A binder for this site on an alphaproteobacterial ABM domain-containing protein must cover aromatic and aliphatic side chains, spread over helices, strands and loops, while accommodating the charged and polar groups among them. The binder here is a 119-residue nanobody. All structures and effects are computed, and none is measured by experiment.

Target sequence: MKTRRLPPRGKKGSGLVVMKGERMITEIVEFKVKPGTADDFMKGVKASEELFKNAPGFIGLELHHQIEDPRVFVLLIQWETLAHHMEIFRNSPAFAAWRGNVGEYFAEPPRLQHSETKLRY

Starting nanobody: QLQLQESGPGLVKPSETLSLTCTVSGGSVSNGSYLWGWIRQPPGKGLEWIGHIYNPEYTFYEPSLENRVTISVDTSKNQFSLKLSSVTAADTAVYYCARETLFGFIDHRGQGTLVTVSS

Folding the sequences together gives this model.
């Protein structure tokens, strides 16, 4: 496996900082879970905390529970670059562990997209 | 209807490069929700994952094959390809192209094509 050399991590107040010169992206994942497994899915996401915190280029994660359909969750993960997600994390042991923590609860394959922030008020 | 179809020579000489193409119809190789990969099955053995490509920029290959494998995409033809260099008889197998989800499932696979490495 070949990996890109990554910029050093810095600090921003609580010990995290966005690395200069790289385009930050948001991973957006919609999960629909099997009936009765919402709490177990949330536990699986919580159990994955250190997998993400220790991942190169990880900035932050929010898990949103859809109000209109309680079987649906939206995960928002900020990465320093697309490569940190799709080249480094996706091909790491942490990804396999992450999938192992949550994969049994999927009612269907998750829908995953990437976006860039263009506006913030 | 998504379909994947392998094409390429069925006979390759030792030390040469095995070259296969997968033609995708009913979907797009540029679809950022998927990875495009190759697997193979040697005679009498189980399936072996070779590697995949995401959004032409990011490849990952089976470590034992890494120095001999190239996977690439041709978006104008809606195809992706496998090149495996310096082949030996151990590379004789049925080769399949496949679509992978971003969470690691193969959800579609081609029919497979036998490639024999022989003089």

Numbering is sequential along each chain and follows no antibody scheme. Every swap is in the binder, and each candidate is compared with its parent, the best design up to that point.

Predicted engagement of the target by the Y54V/Y58N candidate wanes sharply. In the parent's CDR2, Y54 rests on target M86, and Y58 covers target L82, A83, M86 and E87 along a helix. The candidate has no reliable placement. Losing two broad rings plausibly uncovers that helix, although this pairing cannot apportion the damage.

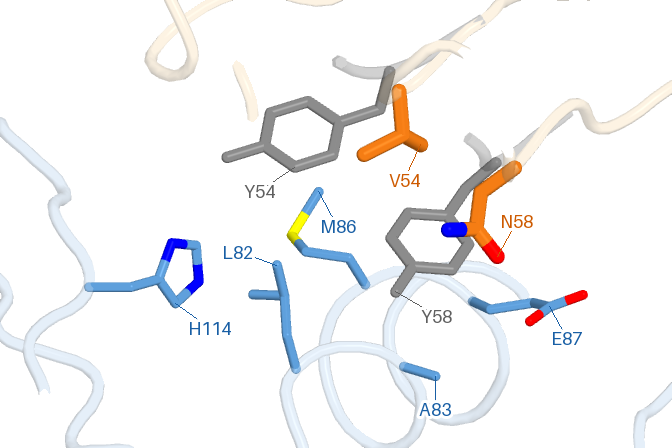
Y54V/Y58N is overlaid on the parent's pose near target L82, A83, M86, E87 and H114, with old side chains gray, new ones orange and target residues blue. These views use one predicted model apiece and draw its polar contacts as dashes; the description keeps to bonds found in a majority of the models.

The Y58H/L102M candidate is predicted to engage the target about as strongly as the parent, which is retained. Binder H58 keeps target L82 and A83 and hydrogen-bonds to E87, but gives up M86. In CDR3, M102 reaches that methionine while preserving the contact with target L112 and the backbone hydrogen bond to R90. Binder L35 also meets target M86 and R90, and binder E100 forms a salt bridge with the arginine. Gains and losses may simply cancel.

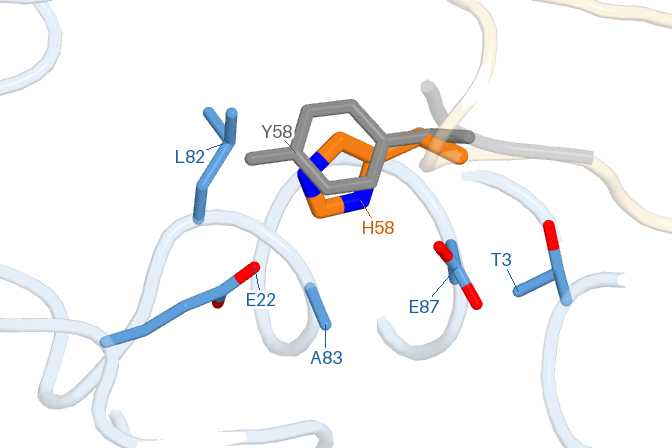
Y58H is shown with target T3, E22, L82, A83 and E87, the parent overlaid on the new pose.

Carrying Y58N/G104E, the binder is impaired in modelled binding relative to the parent, and its position is uncertain. Asparagine is probably too small and polar to replace tyrosine on the helix, while glutamate adds bulk where binder G104 only grazes target R90 and R99. Either could be responsible.

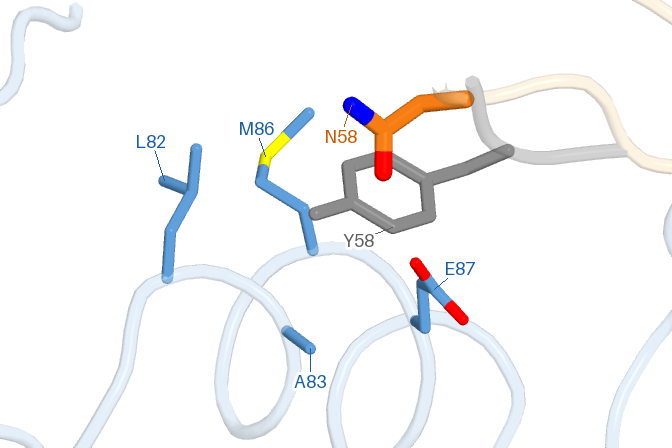
Y58N is shown beside target L82, A83, M86 and E87.

The swap modelled here is Y54I, and it appears to impair binding severely. No dependable complex emerges. Although binder Y54 leans only on target M86, this lone swap shows that it matters. Aromatic rings associate well with methionine, and a shorter, beta-branched side chain may be unable to reproduce that fit.

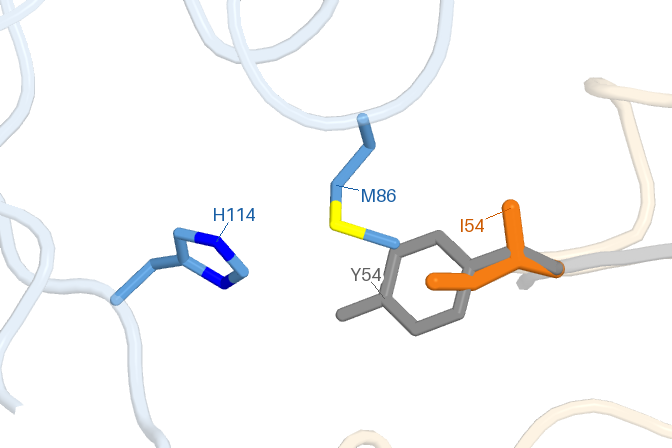
Y54I is overlaid on the parent's pose beside target M86 and H114.

Consider L35D/F103V, which greatly worsens predicted binding and leaves the arrangement unresolved. In the parent, F103 of CDR3 sits among target F31, W98, R99, F106 and P110, with a backbone hydrogen bond to R99, whereas L35 of CDR1 merely brushes target R90. Valine probably underfills this largely aromatic pocket, and aspartate may add a cost for burying charge.

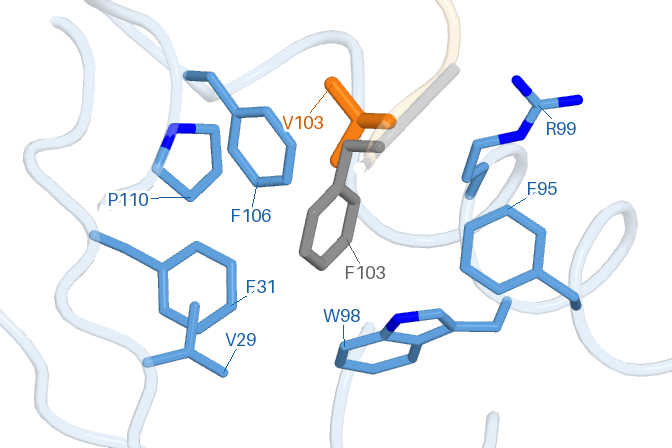
F103V is shown among target V29, F31, F95, W98, R99, F106 and P110.

Introduced into the binder, Y58R/F105Q gives a computed affinity that is badly compromised, with no trustworthy geometry. The parent lays Y58 on the target helix and F105 against target R99. Both rings become flexible polar chains, which presumably offer poorer packing surfaces, but their separate effects are unknown.

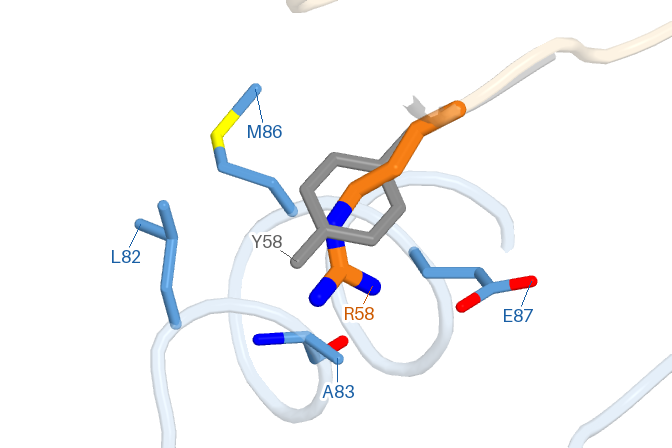
Y58R is overlaid on the parent's pose beside target L82, A83, M86 and E87.

Predicted engagement by the F60Y/F103M candidate persists essentially unchanged, and the parent stays. Binder Y60 meets target N91 as phenylalanine does. Binder M103 keeps target W98, F106 and P110 and adds L112, but loses F31 and R99. Elsewhere, binder L35 reaches target M86 and binder E100 pairs with target R90. In this context the pocket seems to accept a long, pliable nonpolar chain in place of a ring.

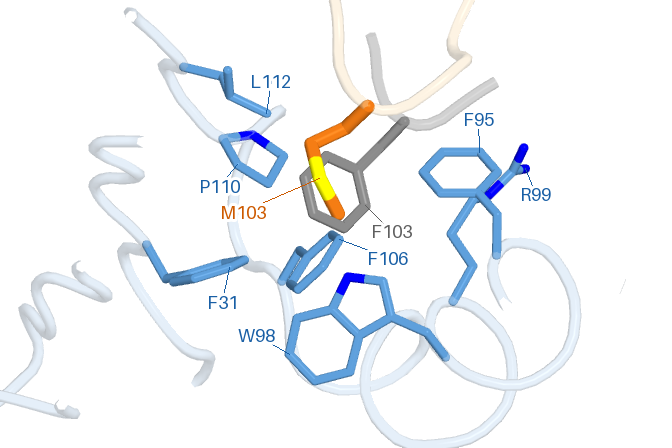
F103M is shown among target F31, F95, W98, R99, F106, P110 and L112.

The F103E candidate is expected to engage the target far less strongly than the parent, and cannot be placed with confidence. A carboxylate replaces the ring lodged among target F31, W98 and F106. Stripping water from that charge likely costs more than nearby target R99 could repay.

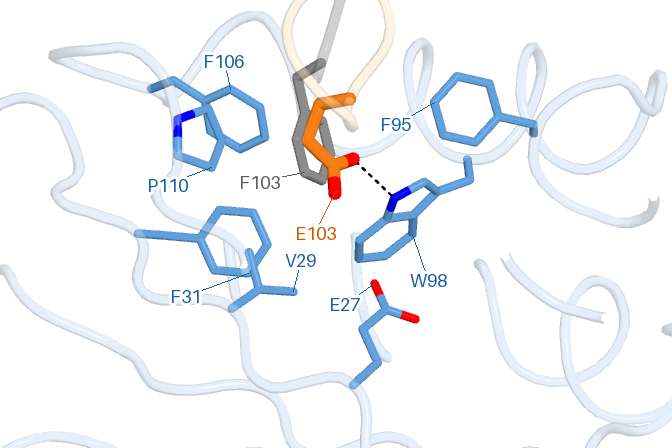
F103E is shown among target E27, V29, F31, F95, W98, F106 and P110.

Carrying F103W, the binder is improved in predicted binding relative to the parent. The indole keeps all of phenylalanine's packing partners and extends to target V29 and V102, although the backbone hydrogen bond to target R99 lapses. Binder L35 also settles against target M86 and R90. Fuller occupation of the pocket is the likely benefit, and this candidate becomes the parent.

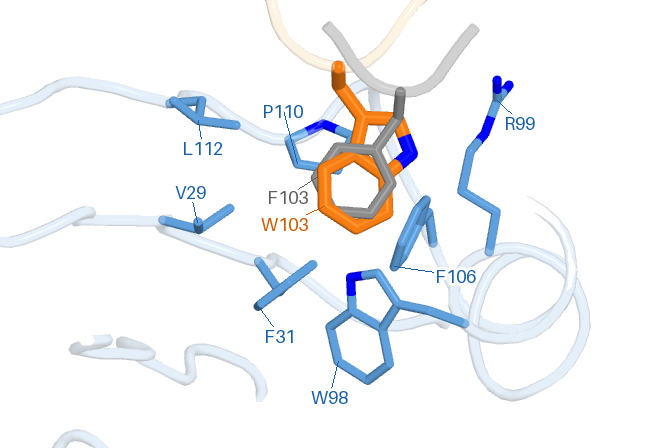
F103W is shown among target V29, F31, W98, R99, F106, P110 and L112.

What is modelled next is Y54V/W103Y, which appears to weaken binding greatly and yields no credible placement. Valine removes the ring over target M86, echoing Y54I, while tyrosine brings a smaller ring and a hydroxyl to the pocket. Because the first swap might suffice for the loss, tyrosine at binder position 103 cannot be judged separately.

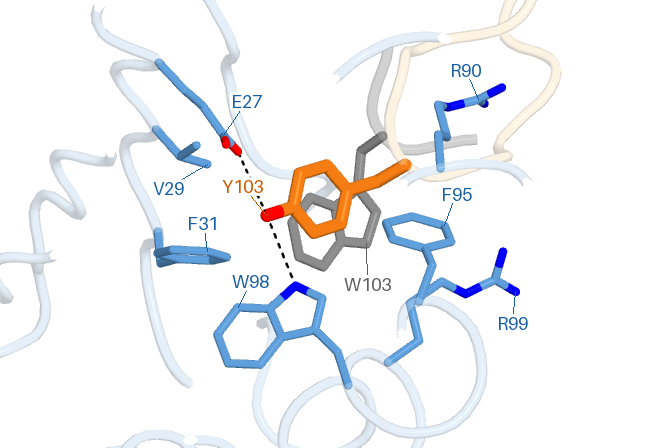
W103Y is shown among target E27, V29, F31, R90, F95, W98 and R99.

Consider G104A, which tends to worsen computed binding. Like glycine, the alanine scarcely contacts target R90 and R99, so its own contacts do not explain the result. The binder shifts, however: its Y54 gains a hydrogen bond to target H114, its Y58 leaves target A83, and its F105 leaves target P109. CDR3 may need a backbone shape that glycine adopts more easily.

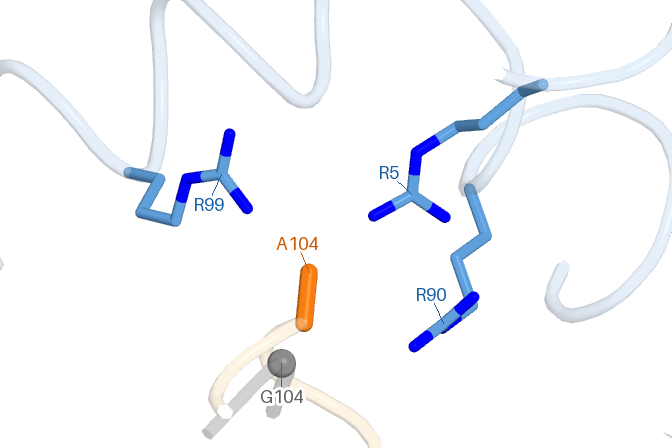
G104A is shown with target R5, R90 and R99.

Introduced into the parent, F60W/G104A gives a predicted affinity that is compromised. Binder W60 still lies against target N91 without finding new partners, and A104 remains marginal to the interface. The binder again shifts, and its F105 loses target P109. The resemblance to G104A alone suggests that alanine accounts for the decline.

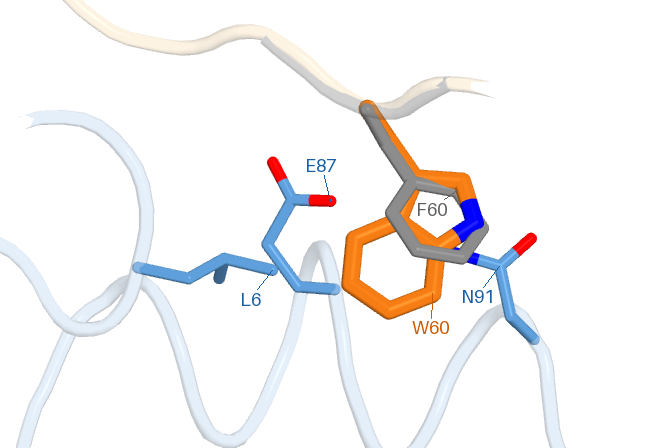
F60W is shown with target L6, E87 and N91, the parent overlaid on the new pose.

Modelled engagement by the Y54F/W103E candidate falls steeply, and no reliable complex forms in the prediction. Glutamate again replaces the pocket-filling ring, which probably suffices for the loss. Whether binder Y54, beside target M86, needs its hydroxyl therefore remains open.

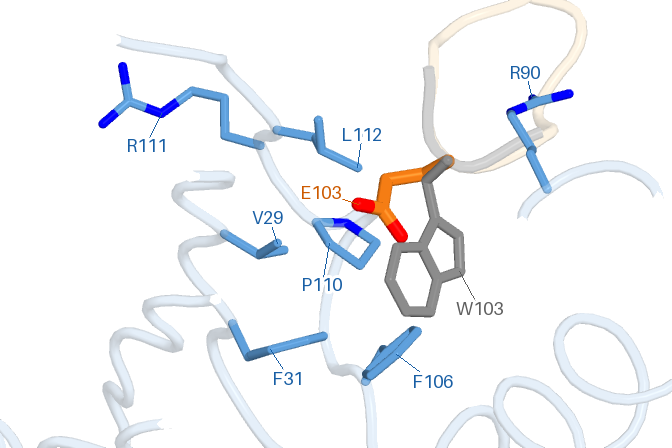
W103E is overlaid on the parent's pose among target V29, F31, R90, F106, P110, R111 and L112.

The W103V candidate is predicted to engage the target much less strongly than the parent, with no settled orientation. Tryptophan spans the pocket from target V29 and F31 to W98 and P110, a reach that valine lacks. Nonpolar character thus seems insufficient without size.

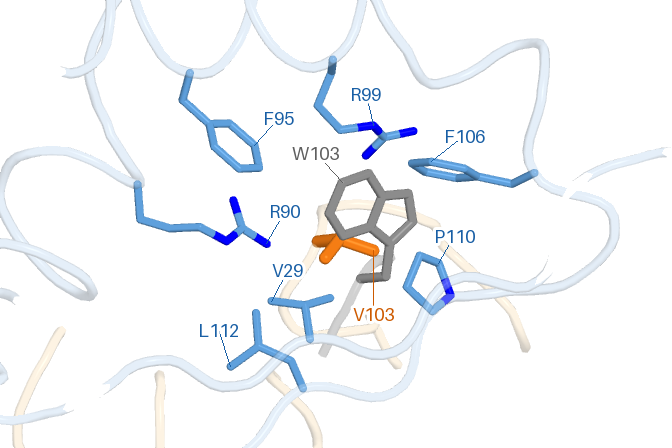
W103V is shown among target V29, R90, F95, R99, F106, P110 and L112.

Carrying Y58L/L102V, the binder is roughly unchanged in computed binding, and the parent is kept. Binder L58 holds target A83 and exchanges M86 and E87 for L82. Binder V102 loses target M86 but retains L112 and the backbone bond to R90. As the binder shifts, its S33 hydrogen-bonds to the target L112 backbone, and its Y54 touches target L82 and bonds to H114. These additions may offset the losses, which include binder W103 leaving target V29 and binder F105 leaving target P109.

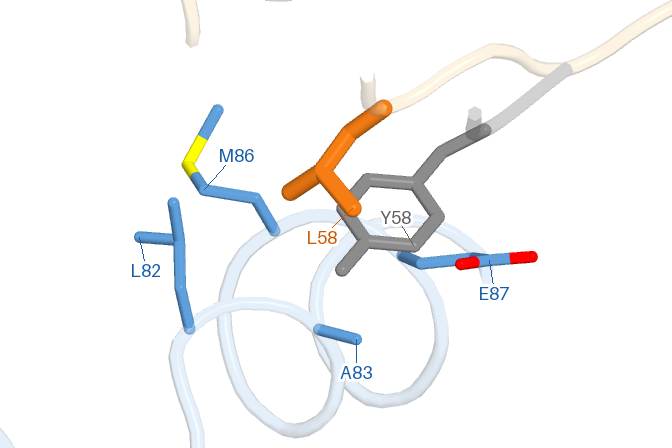
Y58L is shown beside target L82, A83, M86 and E87.

The pair modelled in this case is L35I/F60G, and it appears to enhance binding. Binder I35 keeps target M86 but releases R90, and binder G60 nearly parts from target N91. Binder T59 now makes a backbone hydrogen bond to that asparagine, and binder H52 meets target R90, which loses its backbone bond with binder T101. Removing the ring may let CDR2 sit closer, though neither swap is tested alone. Both pass into the new parent.

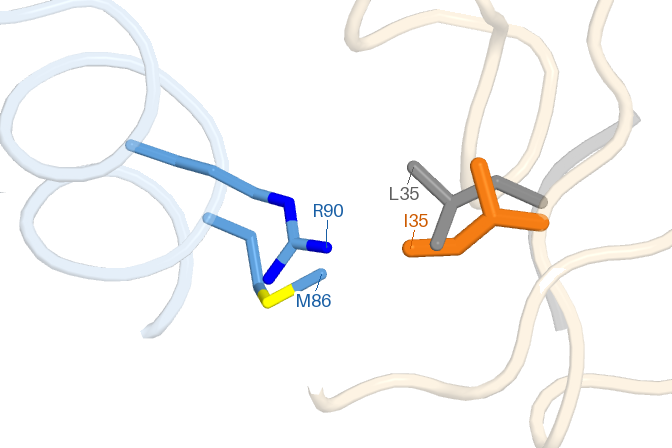
L35I is shown beside target M86 and R90.

Consider E57K/T101N, which improves predicted binding. Whereas binder T101 only skims target R90, N101 hydrogen-bonds to the target P110 backbone. Binder W103 gains a backbone bond to target R99, while binder I35 and H52 lose target M86 and R90, respectively. The amide offers a plausible explanation, since neither residue at binder position 57 makes steady contact, but an effect of the charge reversal cannot be excluded. Both swaps are carried forward.

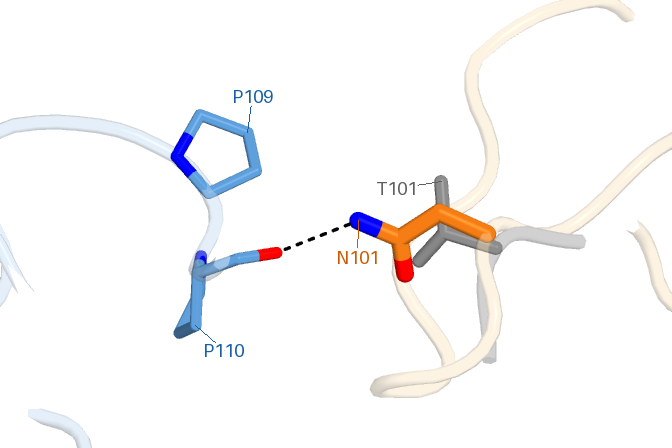
T101N is shown beside target P109 and P110.

Introduced into this parent, N101Y/W103L gives an expected affinity that is reduced. Binder Y101 lies on target P109 and forfeits the bond to P110. Binder L103 gains target F95 and L112 but loses V29, W98, F106 and the backbone bond to R90. New contacts from binder I35, H52 and F105 to target M86, N91 and R99, respectively, apparently do not compensate. Either swap may contribute, and neither is kept.

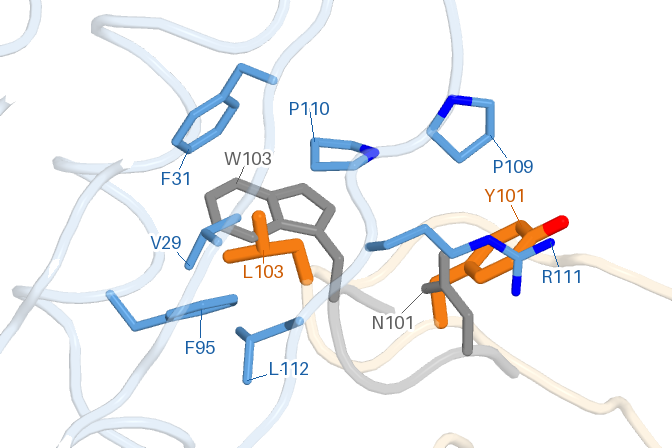
N101Y/W103L is shown among target V29, F31, F95, P109, P110, R111 and L112.

The best design overall carries L35I/E57K/F60G/T101N/F103W. Its interface is modelled with confidence, and its predicted binding is far better than that of the starting nanobody.

Final sequence: QLQLQESGPGLVKPSETLSLTCTVSGGSVSNGSYIWGWIRQPPGKGLEWIGHIYNPKYTGYEPSLENRVTISVDTSKNQFSLKLSSVTAADTAVYYCARENLWGFIDHRGQGTLVTVSS

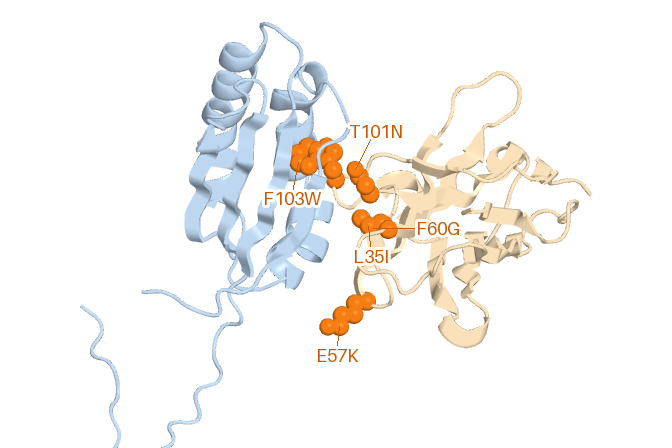
The whole final complex is shown with the target pale blue, the binder pale orange and side chains that differ from the start as orange spheres.

The predictions favor a binder that fills the pocket formed by target V29, F31, W98, R99, F106 and P110 with a large nonpolar side chain at position 103. Tryptophan does best, and methionine roughly matches phenylalanine in a paired swap. Around it, the favored CDR3 has N101 bonding to the target P110 backbone, a nonpolar residue at 102 touching target L112 with a backbone bond to R90, glycine at 104, and F105 over target F106, P109 and P110.

In CDR2, the predictions favor Y54 against target M86 and a residue at 58 that covers target L82 and A83: tyrosine, or histidine or leucine in the pairings examined. Binder G60 together with I35 is also favored, and accompanies a backbone bond from binder T59 to target N91. The swaps to avoid are glutamate or valine at binder position 103, isoleucine and probably valine at 54, and even a small side chain at 104. Asparagine or arginine at 58, aspartate at 35 and glutamine at 105 are suspect, though each appears only alongside another swap.